# Fitting an antibody to a lipocalin-like protein

A phenylalanine sits on a loop between acidic and aromatic neighbors, the most distinctive residue of this site. The target is a lipocalin-like domain-containing protein from Cytophagales, possibly just one domain of it, and the binder is an antibody Fv.

Target: MSASHTWAQTGPAKKAQQLTPYELLQGVWATSKEENAVFWVRGSSLYYTDFQDTPVRYSITASKLTIYNEGTPSTSRIKKLTKDSLVYVNEFGFVGRMYKRK

Starting binder: VH: QVQLVQSGAEVKKPGSSVKVSCKASGGTFSNYLVGWVRQAPGQGLEWVGSVDLIVRGRNYARKFQGRVTITADKSSNIAYMELTSLRFEDTAVYYCARYGGIRVKKSDSGSYGGMVVWGQGTTVTVSS VL: QSALTQPPSASGSPGQSVTISCTGTYNDSGEILPVSWYQQHAGKVPKLMIFEDNKRPSGVPDRFSGSKSGNTASLTVSGLQAEDEADYYCSSVDDNIDENVFGGGTKLTVL

The predicted pose of the binder on its target:
Amino acid sequence: MSASHTWAQTGPAKKAQQLTPYELLQGVWATSKEENAVFWVRGSSLYYTDFQDTPVRYSITASKLTIYNEGTPSTSRIKKLTKDSLVYVNEFGFVGRMYKRK
Amino acid sequence: QVQLVQSGAEVKKPGSSVKVSCKASGGTFSNYLVGWVRQAPGQGLEWVGSVDLIVRGRNYARKFQGRVTITADKSSNIAYMELTSLRFEDTAVYYCARYGGIRVKKSDSGSYGGMVVWGQGTTVTVSS
Amino acid sequence: QSALTQPPSASGSPGQSVTISCTGTYNDSGEILPVSWYQQHAGKVPKLMIFEDNKRPSGVPDRFSGSKSGNTASLTVSGLQAEDEADYYCSSVDDNIDENVFGGGTKLTVL
């Protein structure tokens, strides 16, 4: 009885607090919670709102987001990524601040 | 190839506002990052701000504390920088510049980082 | 007092090499973010010479090269020519305030 309760303590509740960068990036992103979306991420595809018919692939770590455009890959440094916020610096020095929509 | 053509020189009084335009020809702003840089007489380059038209975001240098607004009209391919509450030290040449290379669509590529295409500059003189 | 420090001047004779440094004073990690270099002749608009530390745009001669180590970036001009006389600016992102910054500039004189 006591041994079976130990594994339950490490279950899904801790997984929600330990989401991977890939999982945190999923969803719809905008420049504020009141603005229209500027991109969304579903699985391994990223969709810019103004280019919905041309999804791009990406890769992500805790510190880097790489977008695989039809040209040269574009890598941004991630400053913050939570379940509802993303701050990044792209290779041109633009600082993006994004908030997840519902 | 893209060229950036800016509006003409301005002479302004302290406390007034200026709005500088930057029109892209031979290309578009809609897939690009556009920056504004100024240079006071005999001084170095100073970043004012940028707009990213793909993700619709804006960055401003804190030095301009709510005095600058950078906008763009995608349909006309014109970017604007408006600076308000002008001071004598705002006297400078103001440049727009387009960053190279990040494209969703391959056909637009130059693959450069940095400010690769520059406007001719707009001289703003603040004088009483 | 830029967050990127450049020497105010540099000089060399034709055919020699000159290196211009750009040091980040804001960088807690000991490394600066990717650096670009711009050339500006007197009375002219700036021109991008180097981006992403060491890459050249099309049309920039290969005698212009860039490097970066830790918090210092360098522009090297080899085979110095009279037309290389200009002001040179480095640029990067100040990671502490999330702003683009330029160095104060270096006036390169060809002797």

Every structure and every rise or fall in binding here is computed, and none has been checked by experiment. H: and L: mark the binder's heavy and light chains, numbered sequentially, while target residues have no prefix. Each step modifies the baseline, the best design so far.

## H:S30->R and H:S111->N

Neither H:S30 in CDR-H1 nor H:S111 in CDR-H3 has a steady target contact. Which direction does predicted binding move with these replacements?

Upward, and both are kept. H:R30 hydrogen-bonds to the D50 backbone and rests against F51, while H:N111 stays unengaged. Arginine's reach is the likelier cause, though it is not tested alone.

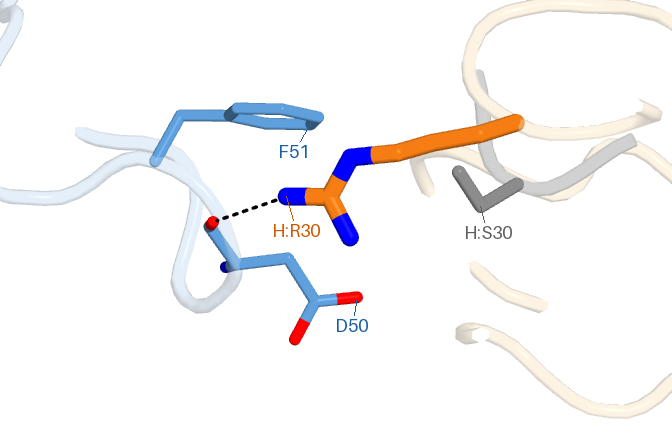
H:S30->R near D50 and F51, with the old side chain gray, the new one orange and target residues blue. In every panel, a dashed line is a polar contact in that particular model; the discussion ignores those that don't recur across predictions.

## H:Y99->F

H:Y99 in CDR-H3 lies against F92. What happens to modelled binding when it becomes phenylalanine?

It improves greatly, giving a new baseline. H:F99 meets both F92 and F94, and the pose shifts, bringing H:W47 and H:S50 against F94. Shedding the polar hydroxyl probably lets the ring settle into this greasy patch.

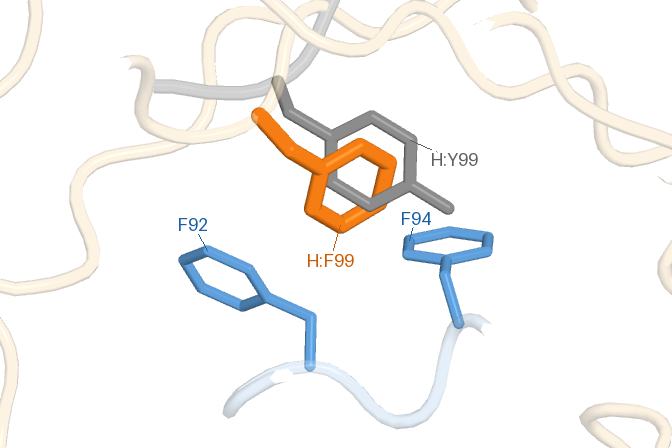
H:Y99->F beside F92 and F94.

## H:G57->A, H:F99->M and H:R103->G

H:G57 in CDR-H2 grazes T31, H:F99 contacts F92 and F94, and H:R103 in CDR-H3 lies along E70, bonded backbone to backbone. Would these replacements tighten or loosen the predicted grip?

Loosen it sharply, so the baseline stands. H:A57 only brushes T31 and M98, H:M99 loses F92, and H:G103 loses E70. A missing ring or a floppier loop could each be responsible.

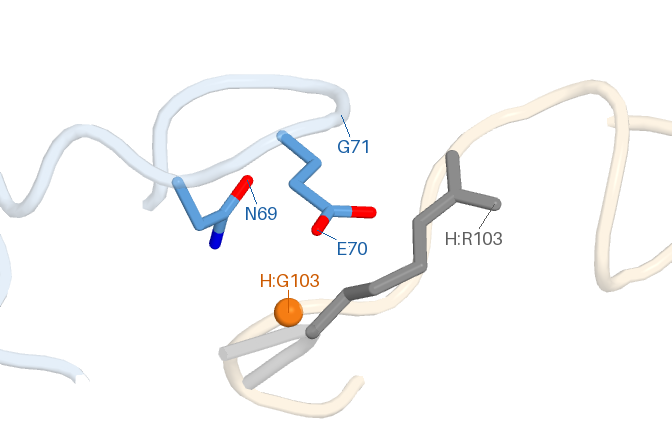
H:R103->G near N69, E70 and G71.

## H:I54->L and H:G110->D

H:I54 in CDR-H2 contacts Y48 and F51, while H:G110 in CDR-H3 has no steady partner. True or false: these replacements cost predicted binding.

False; it gains, and both carry forward. H:L54 meets the same rings and H:D110 stays unengaged. Leucine's branching may fit better, but the contacts do not explain the gain.

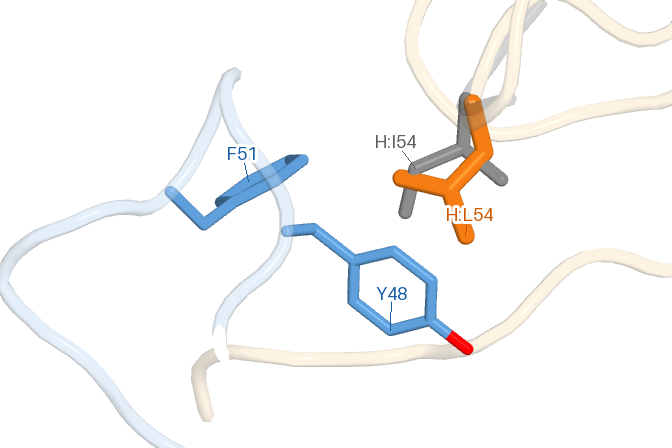
H:I54->L beside Y48 and F51.

## H:L54->F and L:E52->H

H:L54 rests on Y48 and F51, and L:E52 in CDR-L2 touches the like-charged E91. Which way does computed binding move?

Steeply downward, and the pair is dropped. The complex cannot be placed reliably, so no contacts can be read. Crowding by the larger ring is only a guess.

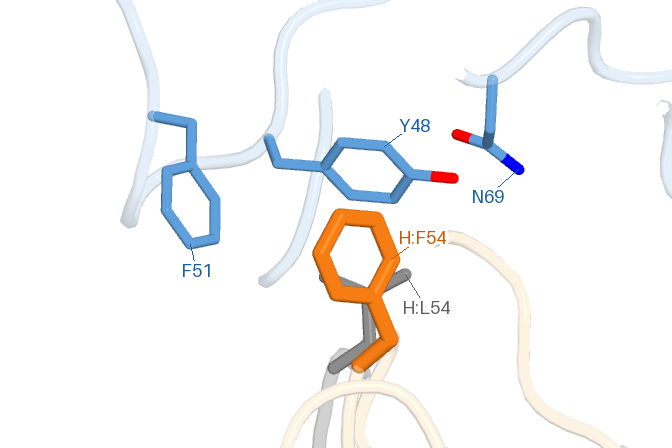
H:L54->F with Y48, F51 and N69.

## H:R30->S and L:L33->F

H:R30 contacts F51, and L:L33 in CDR-L1 skims R77, K79 and V89. What becomes of predicted binding with this pair?

It deteriorates badly, and neither is kept. L:F33 settles against R77 and V89, but H:S30 loses F51. That fits a useful role for arginine, although the new ring may also hurt.

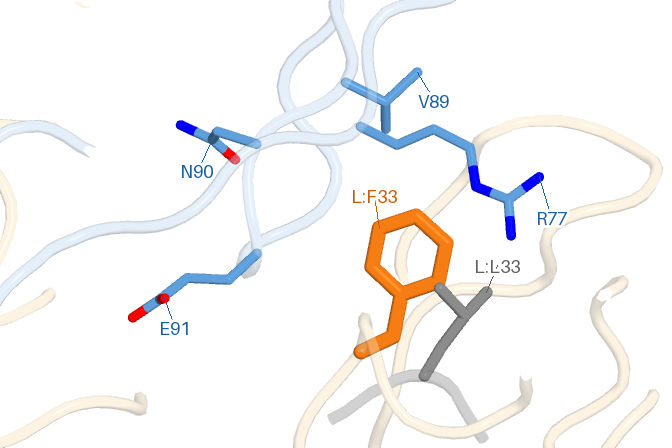
L:L33->F near R77, V89, N90 and E91, with the old binder laid onto the new pose.

## H:R103->S and L:L33->E

H:R103 holds E70, while L:L33 lightly touches R77, K79 and V89. Would these replacements tighten or loosen the modelled grip?

Loosen it greatly, leaving the baseline unchanged. L:E33 forms salt bridges with R77 and K79, but H:S103 disengages, and the shifted pose loses heavy-chain contacts with F51, M98 and V38. The new charge pairs apparently cannot offset those losses.

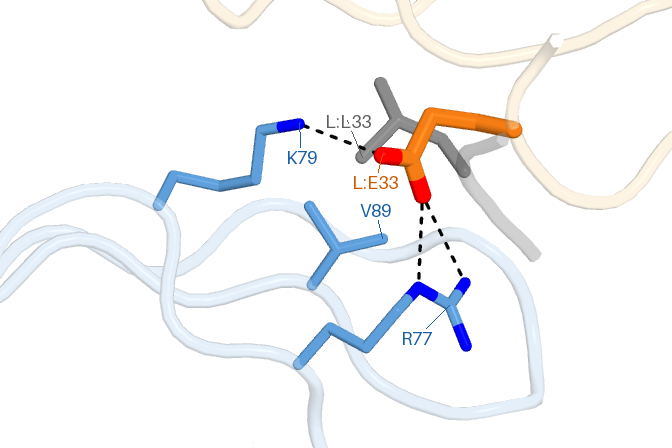
L:L33->E near R77, K79 and V89.

## H:M115->I, L:S29->V and L:P34->Q

H:M115 in CDR-H3 touches F92. In CDR-L1, L:S29 has no steady contact and L:P34 leans on R77 and V89. True or false: these replacements weaken predicted binding.

False; it strengthens, and all three join the baseline. H:I115 leaves F92 and L:V29 grazes R77. L:Q34 keeps proline's contacts and hydrogen-bonds to the backbone of T75, V89 and N90. An amide suits exposed backbone and plausibly helps, though its share is not isolated.

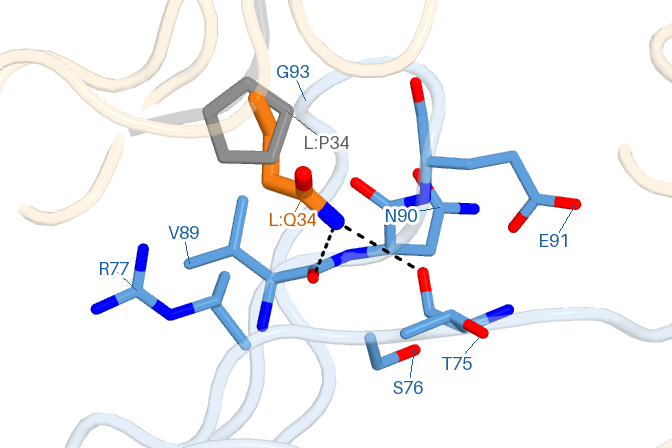
L:P34->Q among T75, S76, R77, V89, N90, E91 and G93.

## H:F99->R and L:N100->W

H:F99 sits against F92 and F94. L:N100 in CDR-L3 bonds to the F92 backbone and touches G93. In which direction does predicted binding go?

Downward, so both are discarded. In a shifted pose, H:R99 pairs with E91 and bonds to P73 and S74 but leaves F94, as does H:W47. L:W100 meets E91 and F92 without the backbone bond. Either sacrifice could outweigh the new contacts.

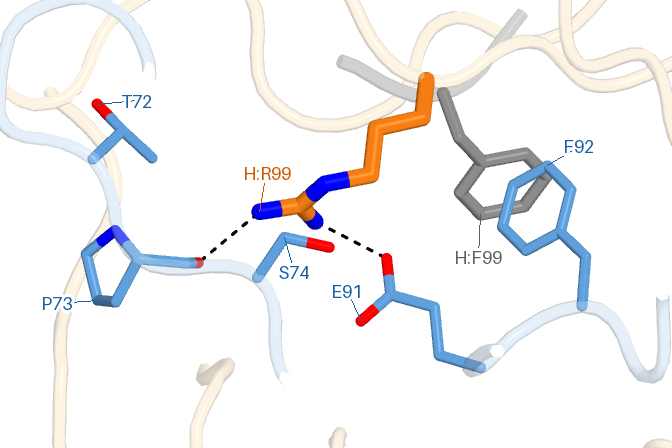
H:F99->R near T72, P73, S74, E91 and F92, with the old binder laid onto the new pose.

## H:L54->M, H:R103->E and H:K105->Y

H:L54 contacts Y48 and F51, and H:R103 follows N69 to G71. Nearby, H:K105 touches F51 and T54 and forms a salt bridge with D53. What happens to computed binding?

It falls heavily, and the set is rejected. The pose changes, H:M54 moves toward N69 and S74, and H:E103 and H:Y105 disengage. Making CDR-H3 more negative probably suits acidic D53 and E70 poorly.

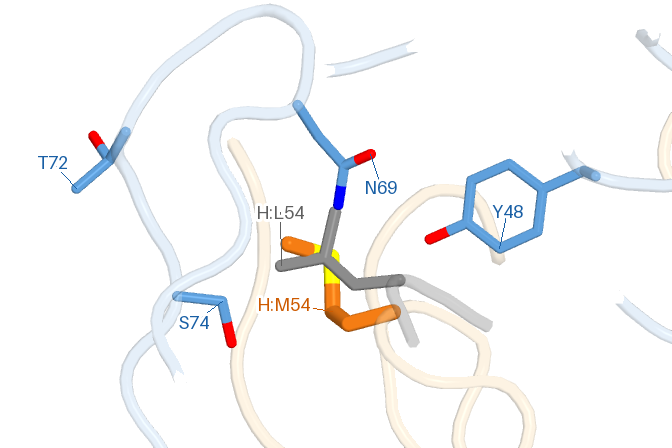
H:L54->M near Y48, N69, T72 and S74, with the old binder laid onto the new pose.

## H:N59->Y

H:N59 in CDR-H2 hydrogen-bonds to R97 and the V95 backbone. Would tyrosine tighten or loosen the predicted grip?

Loosen it severely, so asparagine stays. H:Y59 rests on V95 without those bonds, and the pose shifts, pulling H:L54 off the Y48 and F51 rings. The position seems to need a compact polar side chain.

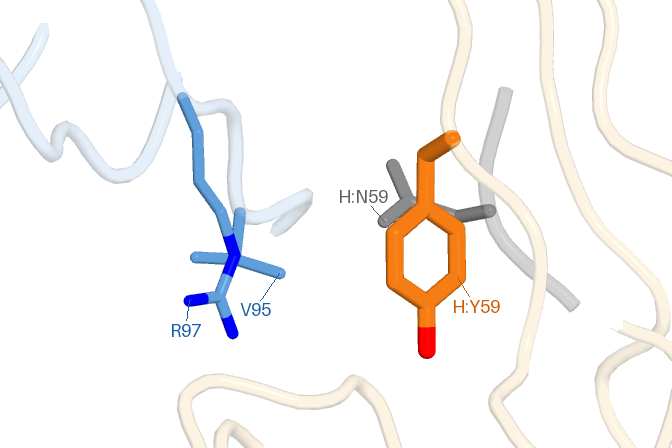
H:N59->Y beside V95 and R97.

## H:D108->V

H:D108 in CDR-H3 just brushes F51. True or false: valine here costs modelled binding.

False; binding is about the same, and the baseline stays. H:V108 has no steady contact, and H:R103 sits less closely against E70 and G71. The aspartate probably contributes little.

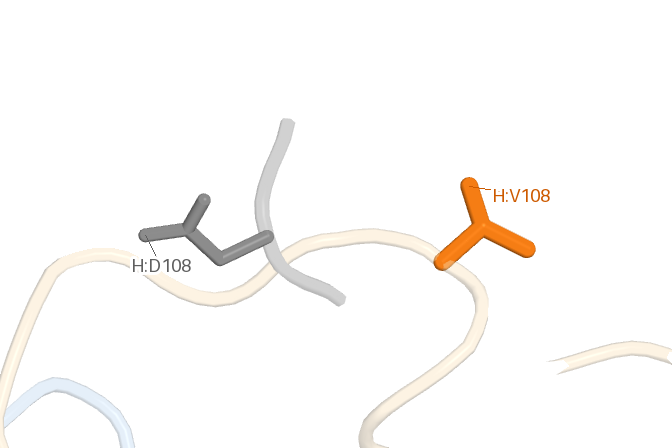
H:D108->V, with the old binder laid onto the new pose and no target residue close enough to draw.

## H:G100->L

H:G100 in CDR-H3 grazes F92. Where does predicted binding move with leucine?

Nowhere much, so glycine remains. H:L100 only skims E91 and F92, while the H:K105 salt bridge and the bond from H:R103 to N69 disappear. The extra bulk seems tolerated but unproductive.

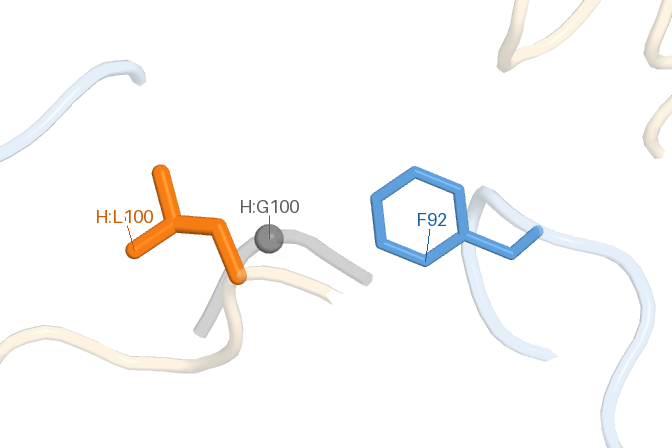
H:G100->L beside F92.

## H:S50->H and L:F51->R

H:S50 in CDR-H2 touches F94, and the framework residue L:F51 contacts E91 and F92. What happens to predicted binding?

It deteriorates, and neither is adopted. H:H50 keeps F94, while L:R51 keeps F92 but forms no salt bridge with E91. H:R103 also loses E70. Added bulk or charge beside the aromatic patch may disturb the fit.

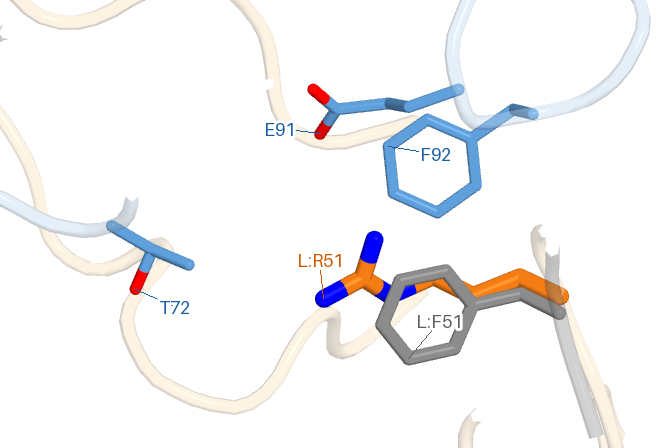
L:F51->R near T72, E91 and F92.

## L:L33->V and L:F51->I

L:L33 now rests on R77, and L:F51 on E91 and F92. Would smaller hydrophobic residues tighten or loosen the computed grip?

Neither, likely, and the baseline holds. L:V33 keeps R77 and L:I51 keeps F92, though L:E52 loses a backbone bond to E91. A ring therefore seems dispensable at L:51.

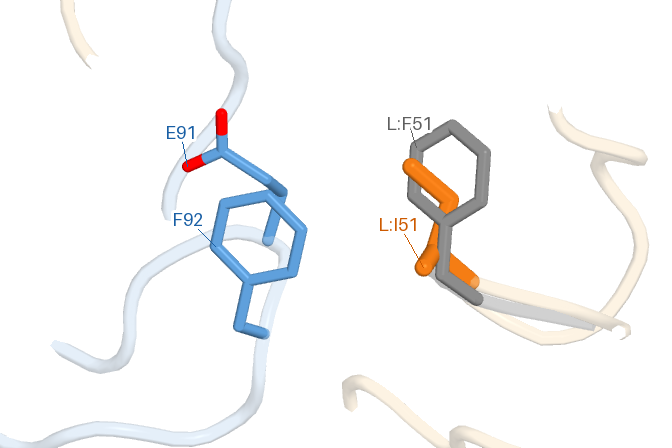
L:F51->I beside E91 and F92.

## H:D108->G and L:S36->G

H:D108 skims F51, and L:S36 in CDR-L1 skims E91 and F92. True or false: these glycines cost predicted binding.

True, much is lost, and both are dropped. Neither glycine holds a contact, and the shifted pose takes H:I102 off Y48 and I67. Since valine is tolerated at H:108, loop flexibility or the missing serine is a likelier cause than the missing charge.

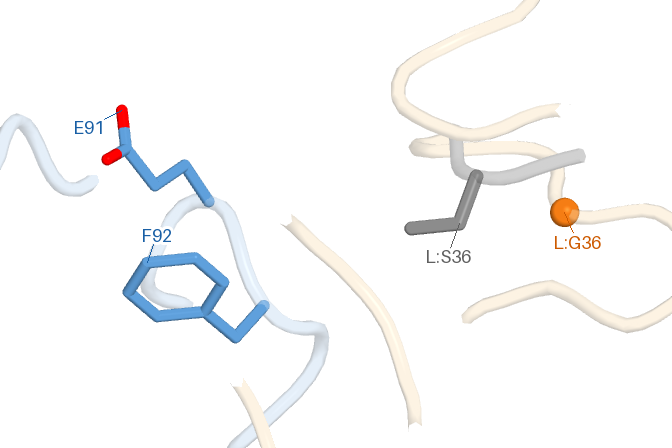
L:S36->G near E91 and F92.

## H:L33->I

H:L33 in CDR-H1 lies against F94. Which direction does modelled binding take with isoleucine?

It stays essentially flat, so leucine is retained. H:I33 also contacts F94, suggesting that either branched shape serves.

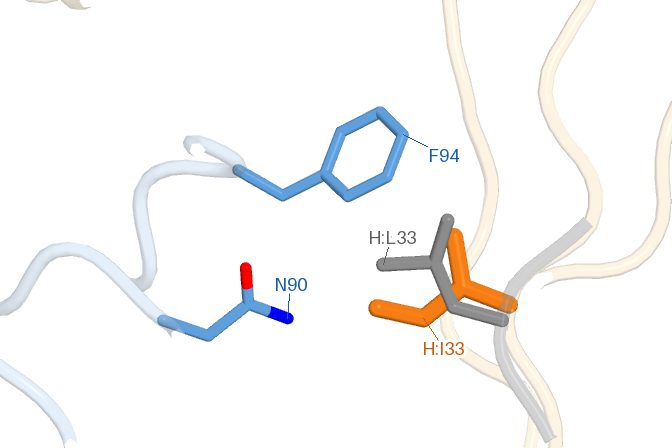
H:L33->I near N90 and F94.

## What the target asks of a binder

The best design is the baseline reached with H:M115->I, L:S29->V and L:P34->Q. It also carries H:S30->R, H:S111->N, H:Y99->F, H:I54->L and H:G110->D. Its interface is confidently modelled, and its predicted binding is far better than at the start.

Final binder: VH: QVQLVQSGAEVKKPGSSVKVSCKASGGTFRNYLVGWVRQAPGQGLEWVGSVDLLVRGRNYARKFQGRVTITADKSSNIAYMELTSLRFEDTAVYYCARFGGIRVKKSDSDNYGGIVVWGQGTTVTVSS VL: QSALTQPPSASGSPGQSVTISCTGTYNDVGEILQVSWYQQHAGKVPKLMIFEDNKRPSGVPDRFSGSKSGNTASLTVSGLQAEDEADYYCSSVDDNIDENVFGGGTKLTVL

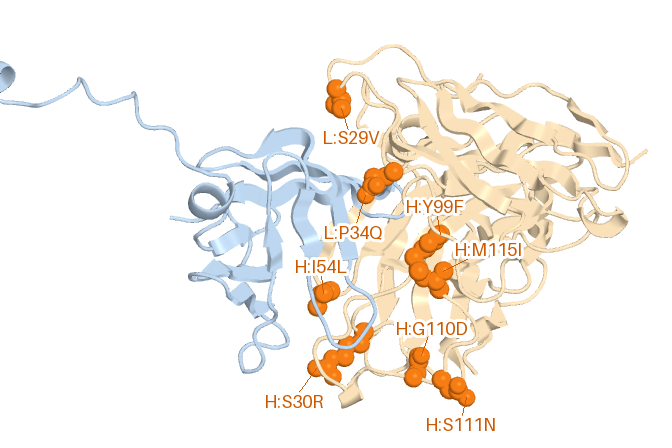
The final complex, with the target pale blue, the binder pale orange and side chains that differ from the start as orange spheres.

The predictions favor hydrophobic cover for two aromatic patches. F92 and F94 take phenylalanine at H:99, supported by H:W47 and hydrophobic residues at H:33 and L:51. Y48 and F51 take the aliphatic side chains of H:L54, H:V55, H:I102 and H:V104.

Around these patches, the favored designs place amides against target backbone: H:N59 at V95, L:Q34 at T75, V89 and N90, and L:N100 at F92. Basic H:R56, H:K74 and H:K105 meet D50 and D53, while acidic L:E31, L:D95 and L:D98 meet R77 and K79. Arginine also looks worth keeping at H:103 and H:30, although neither is tested alone and H:R30 is not among the final design's steady contacts.

The predictions argue most directly against tyrosine at H:59 or H:99. Combined replacements also caution against new glycines in the loops, an acidic H:103, and salt bridges gained at the expense of the aromatic patches.